Engineer: A loop tyrosine, held between both antibody chains, marks our site on the putative mutator protein MutT4 from Clostridiaceae.

The target sequence is MKIAAMGIVVKDHQVLLVNRKWYPKLWSPPGGFVDAGETVEQAVYREVWEETGVVCKVMGKIHELVYEDSHVIIYACLYLSGELQCSFESFEVRWFEIDCLPSPLSPDIAVFEKALRTIQDIANP

The starting antibody Fv is VH: EVQLVQSGAEVKKPGSSVKVSCKASGYTFTTAFYHWVRQAPGQGLEWIGEIFSNGDVTNYNQKFKDRATLTVDKSTSTAYMELSSLRSEDTAVYYCARYSVLHFLFILRAIWGQGTLVTVSS VL: DIQMTQSPSSVSASVGDRVTITCKASQGVDDDIAWYQQKPGKSPKLLIYAAGRLASGVPSRFSDSGSGTDFTLTISSLQPEDFATYFCQQLYDPPHTFGGGTKVEIK

Folding the sequences together gives this model.
Amino acid sequence: MKIAAMGIVVKDHQVLLVNRKWYPKLWSPPGGFVDAGETVEQAVYREVWEETGVVCKVMGKIHELVYEDSHVIIYACLYLSGELQCSFESFEVRWFEIDCLPSPLSPDIAVFEKALRTIQDIANP
Amino acid sequence: EVQLVQSGAEVKKPGSSVKVSCKASGYTFTTAFYHWVRQAPGQGLEWIGEIFSNGDVTNYNQKFKDRATLTVDKSTSTAYMELSSLRSEDTAVYYCARYSVLHFLFILRAIWGQGTLVTVSS
Amino acid sequence: DIQMTQSPSSVSASVGDRVTITCKASQGVDDDIAWYQQKPGKSPKLLIYAAGRLASGVPSRFSDSGSGTDFTLTISSLQPEDFATYFCQQLYDPPHTFGGGTKVEIK
């Protein structure tokens, strides 16, 4: 079973989403497979940067699921810097307010809410 | 593996309605589009519409917009297509198809149900 | 609505033949094309999607070429199990229309 990682990057009350180039077109966090020789957190950092141009700090694992033949691990991430840019496989990269998320969306909204809470808790222990 | 099991064949009179179910079995996740497609005897494939797995996005072929209703029951992982005001030309096999993707890898999975024959006759 | 014009409507071929099937969209579809195989009494099976990607378990003798509006499915060496009807579908914009189909028959 392959391991894939996604990063929900939080900036204030916004989350970073990418839209796909080909069907199905939906909004989702940046992510990808874990490469040989890297940790899951390193993969999140790399994929976020490659797909969006954003530099983030990978904070905490907030969700796991099995999707087809892959184990997907989702992290909450803190925005540090970077201007948005698209990768070859993304159609659009945008910030969305947590209370105005787009549709169709993956994963479920509760996962994004948990990411926001996780970042807020770390910032205000 | 995810499998799609559709409800059984139906015989209907003109002017009535039919509701076809499409249950996803196996492990379940919520991010997929369900398509409905029909095939009249000896004919090609005709797209009816699509619905996102949480029910909040639907697109219809304009030909069916006034008669077709797509819904999803997330608790049972079941998609539904209801077609009203049936006519003899609505006689066809009705398929559901589930399109899912691991979005950042761009691997499309398209799994089709076995089809449901709907016969409309006097 | 995007129309998908598929040709030929049928082709007679022998095992080992190279078979080509064309599909033309009425407007650009950003290479977001799927190809399906359907045998009598069975559901369609996905062969190819987005810019010529093979679906899982599909033999490499199946390929897609083309871009923009013109797409070609090629079966490089026809096998006995390949006698079926083939459909294209555009996945670029709803309604996600199909081509009319091409029946590949044994000669």

Analyst: That tyrosine is target Y23. The light chain (LC) also surrounds neighbouring W22, while CDR-H3 of the heavy chain (HC) reaches target M6, R20 and Y67. Numbering is sequential along each chain. All structures and binding changes here come from computation, not measurement.

Engineer: What comes of HC Y to N at position 27 with LC D to Y at position 30?

Analyst: Predicted affinity is about level, so the start remains the running best. HC Y27 gives up target Y67 and E68, and LC D30 its backbone hydrogen bond to target W22. LC D31 picks up W22, perhaps compensating.

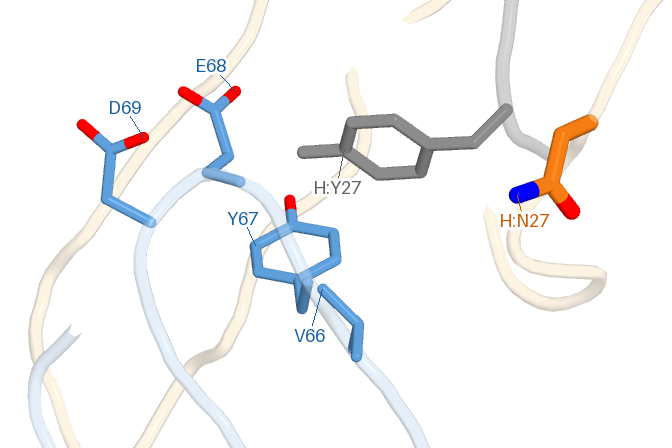
HC Y to N at position 27, with the old side chain gray, the new orange, and target Y67 and E68 blue. Here and below, any dashes link polar atoms that lie close in one sampled model; only those that persist from model to model count as bonds in the text.

Engineer: And HC R to F at position 109 with LC D to S at position 30?

Analyst: The pair is predicted to be tolerated, but is not kept. Phenylalanine still touches target E68 without arginine's salt bridges to E68 and D69, suggesting those are dispensable. LC D31 again takes over the bond to target W22.

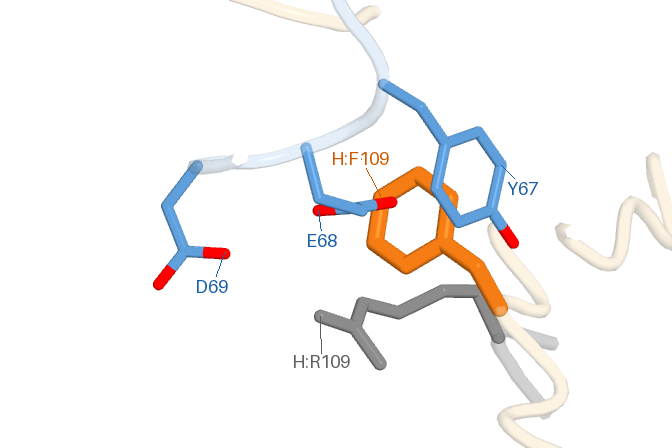
HC R to F at position 109, beside target E68 and D69.

Engineer: What about HC E to L at position 50, F to L at 52, and Y to E at 99?

Analyst: The modelled interaction gets far weaker. HC L50 cannot hydrogen-bond to target Y23, and although HC E99 does, HC F33 and H35 stop nestling against that ring. HC L52 also loses target P104. Disrupting the aromatic enclosure of Y23 may contribute.

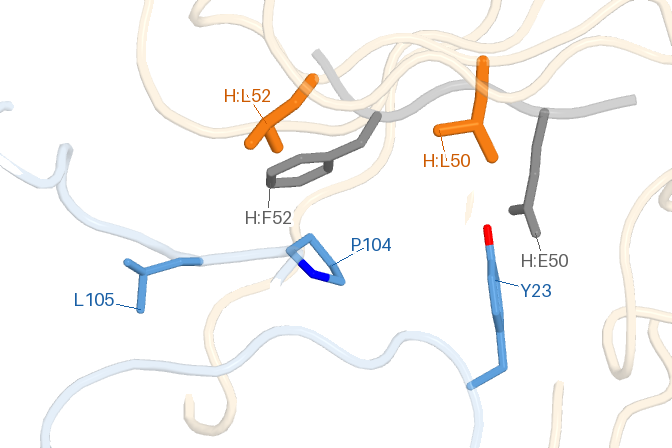
HC F to L at position 52 and E to L at 50, near target Y23, P104 and L105.

Engineer: How does HC S to A at position 100 fare with LC L to W at position 91?

Analyst: This variant is inferior by the score. Alanine lacks the hydroxyl that bonds to target E68, tryptophan only grazes target Y23 where leucine rests against it, and the antibody shifts. Either mutation could be responsible.

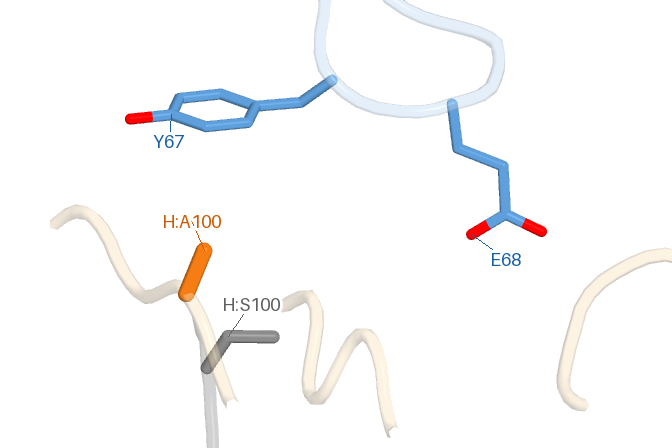
HC S to A at position 100, beside target Y67 and E68.

Engineer: What of HC L to I at position 102 and L to F at 105?

Analyst: Predicted affinity hardly moves, and the start stays. HC position 102 trades target Y67 for E68 and D69, while 105 trades target F33 for M6 and a backbone bond to R20. CDR-H3 seems to rearrange without net gain.

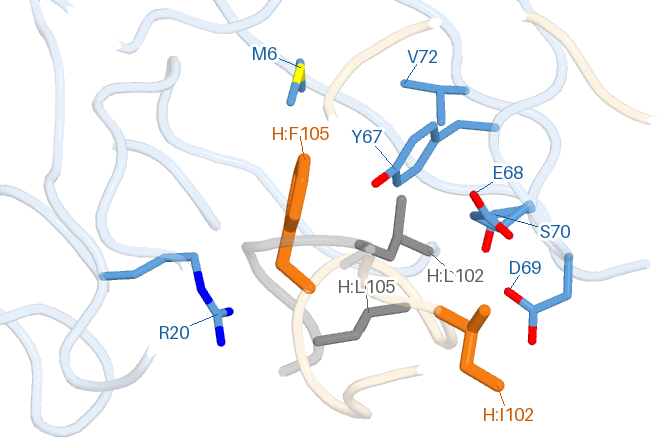
HC L to F at position 105 and L to I at 102, with target M6, R20, Y67 and E68.

Engineer: And HC H to T at position 103 with F to H at 104?

Analyst: Predicted affinity increases, making this the running best. HC T103 keeps target M6 and touches S28, losing histidine's bond to the P29 backbone. Where HC F104 lies against target M6 and G31, H104 sits among V18, R20 and P30 and hydrogen-bonds to S28 and E51. A ring that can donate and accept hydrogen bonds plausibly suits this partly polar pocket, though neither mutation is isolated.

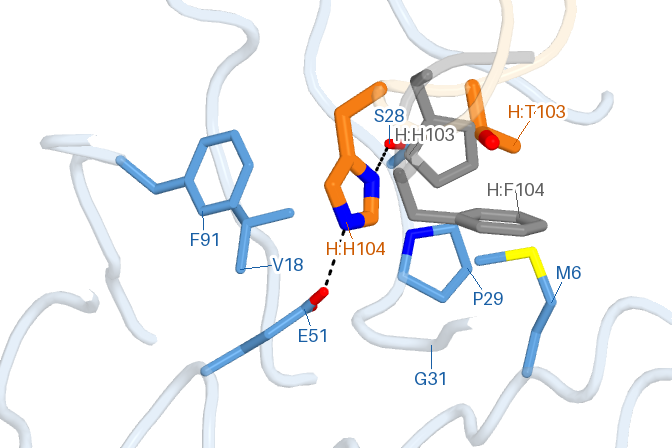
HC F to H at position 104 and H to T at 103, among target M6, V18, S28 and E51.

Engineer: On that background, what about HC F to Y at position 52 with LC L to Q at position 91?

Analyst: It is expected to be a weaker binder. HC Y52 keeps target P104 and adds a bond to the L105 backbone, while LC Q91 still meets target Y23. These contacts do not explain the decline.

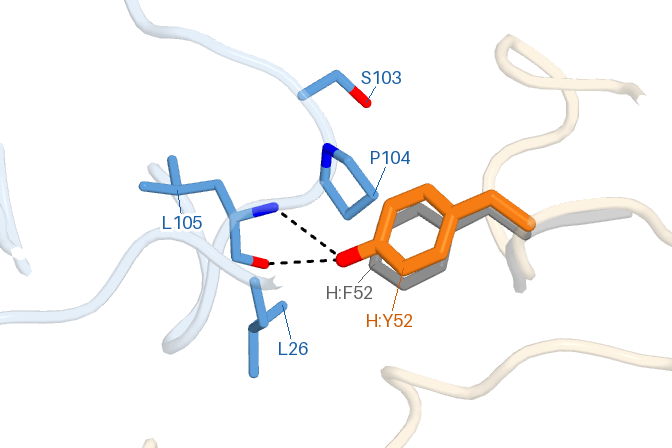
HC F to Y at position 52, near target P104 and L105.

Engineer: What follows from HC F to S at position 29 and L to F at 105?

Analyst: The modelled interaction is much the same, so neither is kept. HC F105 adds target A4 and F33 to leucine's M6, G31 and G32, while the small HC S29 loses target L65. The effects may cancel, or both may be minor.

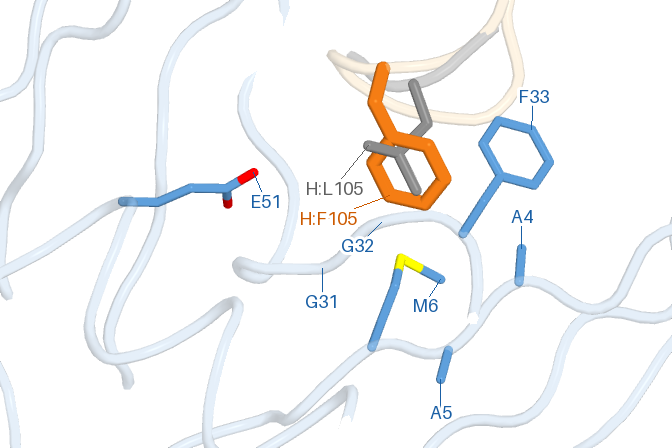
HC L to F at position 105, with target A4, M6 and F33.

Engineer: And HC F to Y at position 52 and L to F at 105, plus LC H to L at position 96?

Analyst: The combination is predicted to be advantageous and becomes the running best. HC F105 again covers more of the target's strands, while HC Y52 keeps target P104 and LC L96 keeps target Y23. Leucine may be a better nonpolar neighbour for that ring, but the credit cannot be divided.

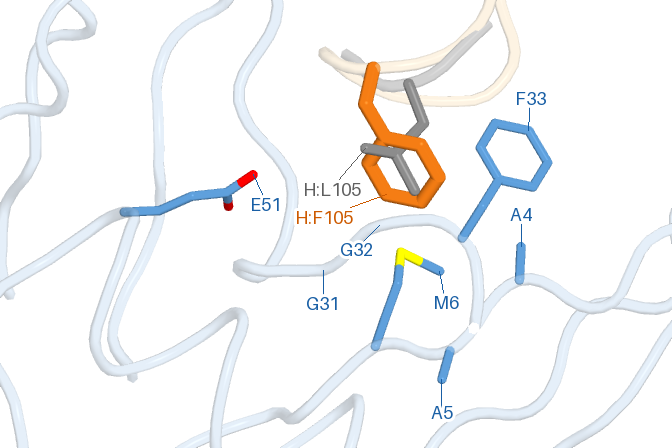
HC L to F at position 105, beside target A4, M6, G31, G32 and F33.

Engineer: What about HC F to D at position 33 and L to K at 102, with LC R to K at position 53?

Analyst: Predicted affinity decreases sharply. HC D33 loses target P24 and P104, HC K102 loses target L65 and V72, and LC K53 leaves target W22 for F33 as the antibody repositions. Putting charges against nonpolar surfaces is a likely cause.

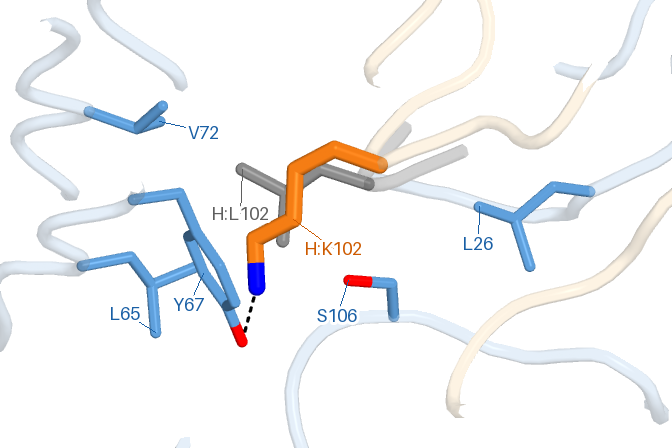
HC L to K at position 102, near target L65, Y67 and V72.

Engineer: How about HC F to L at position 105 with LC Y to R at position 49?

Analyst: This variant is comparable by the score, and the running best stands. HC L105 gives up target A4 and F33, and the LC framework position loses a glancing contact with target R20. The larger ring therefore seems optional.

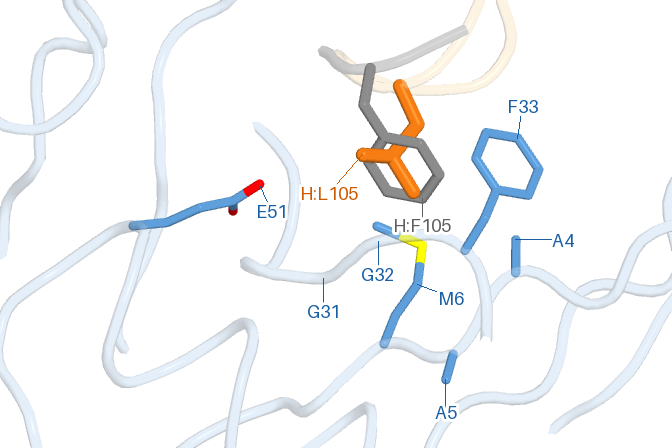
HC F to L at position 105, with target A4, M6 and F33.

Engineer: And HC I to D at position 107 with LC G to N at position 52?

Analyst: The modelled interaction gets stronger, and both mutations join the running best. Neither original residue contacts the target steadily, nor does LC N52, and HC D107 only brushes target R20. Charge attraction is conceivable, but the contacts leave the gain unexplained.

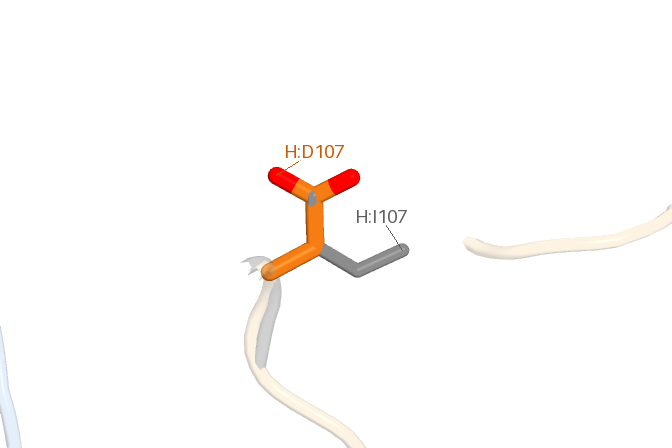
HC I to D at position 107, with no target residue near enough to draw.

Engineer: What comes of HC V to A at position 101 and F to E at 106?

Analyst: Together they are predicted to be damaging. HC A101 no longer reaches target L26. HC E106 hydrogen-bonds to target S70 but loses phenylalanine's contacts with A4, Y67 and V72. The new bond apparently cannot repay the lost nonpolar contact.

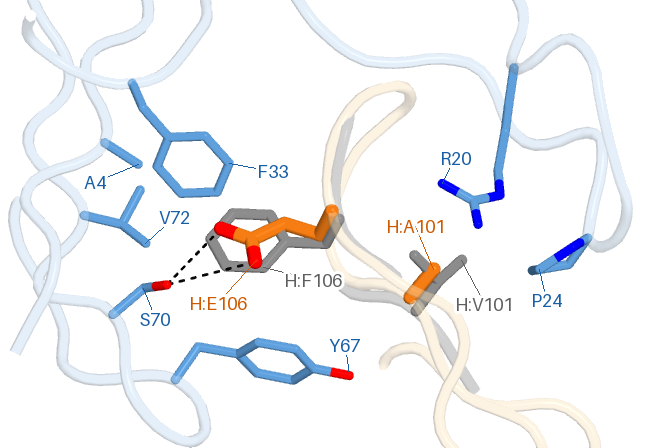
HC F to E at position 106 and V to A at 101, among target R20, F33, Y67 and S70.

Engineer: What of HC T to H at position 103 and H to E at 104?

Analyst: This is expected to be a far weaker binder. HC H103 bonds to target S28 and the P29 backbone, but HC E104 keeps only target F91 from histidine's pocket. Repulsion from target E51 may keep the glutamate out.

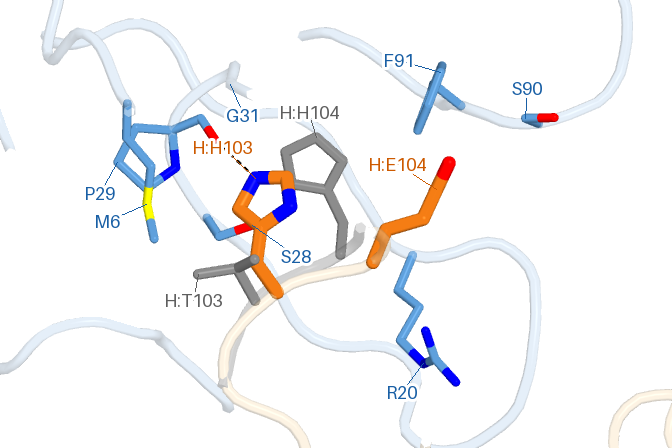
HC H to E at position 104 and T to H at 103, near target R20, S28 and F91.

Engineer: And HC T to H at position 103 and H to F at 104, with LC L to R at position 91?

Analyst: The variant is far inferior by the score. HC F104 returns to target M6 and G31, while HC H103 takes over the bonds to target S28 and E51. LC R91 still touches target Y23, but the antibody shifts and HC F33 and Y99 lose that ring. Filling the pocket with histidine seems insufficient by itself, and the arginine may share the blame.

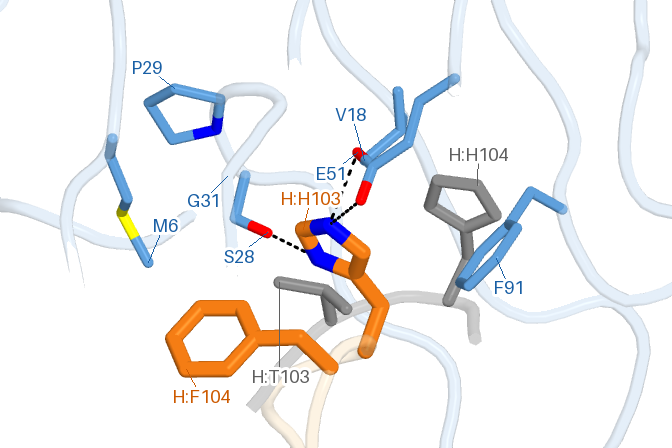
HC H to F at position 104 and T to H at 103, with the old binder overlaid on the new pose, near target M6, S28 and E51.

Engineer: Which design is best overall?

Analyst: The one carrying HC Y52, T103, H104, F105 and D107 with LC N52 and L96. Its predicted affinity is far above the start's, and its interface is modelled with confidence.

Its sequence is VH: EVQLVQSGAEVKKPGSSVKVSCKASGYTFTTAFYHWVRQAPGQGLEWIGEIYSNGDVTNYNQKFKDRATLTVDKSTSTAYMELSSLRSEDTAVYYCARYSVLTHFFDLRAIWGQGTLVTVSS VL: DIQMTQSPSSVSASVGDRVTITCKASQGVDDDIAWYQQKPGKSPKLLIYAANRLASGVPSRFSDSGSGTDFTLTISSLQPEDFATYFCQQLYDPPLTFGGGTKVEIK

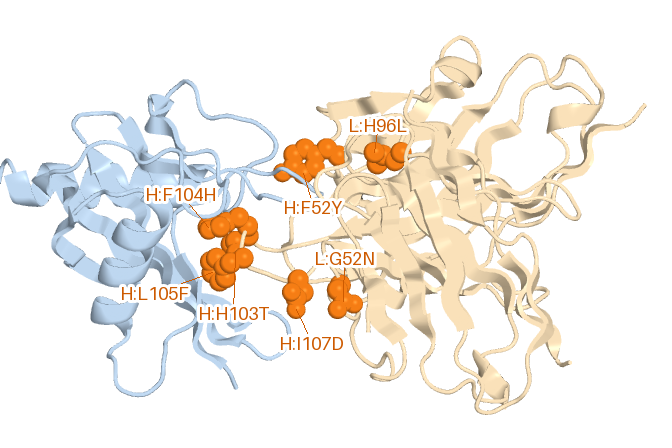
The whole final complex, with the target pale blue, the binder pale orange and side chains that differ from the start as orange spheres.

Engineer: What does this target want from a binder?

Analyst: Mutations come in groups here, so individual preferences are inferences. The predictions favor histidine at HC 104, bonding to target S28 and E51, with a small threonine at HC 103. Around them they favor nonpolar side chains: HC V101 by target L26, HC L102 by target L65 and V72, leucine or phenylalanine at HC 105 over target M6, and HC F106 between target F33 and Y67.

For target Y23, they favor an enclosure of HC F33 and Y99 and LC L91 and L96, with hydrogen bonds from HC H35 and E50, and for target P104, an aromatic ring at HC 52. HC D107 with LC N52 is also favored, for unclear reasons. The predictions disfavor variants that put charges at HC 33, 99, 102, 104 or 106, or bulky or polar replacements at LC 91.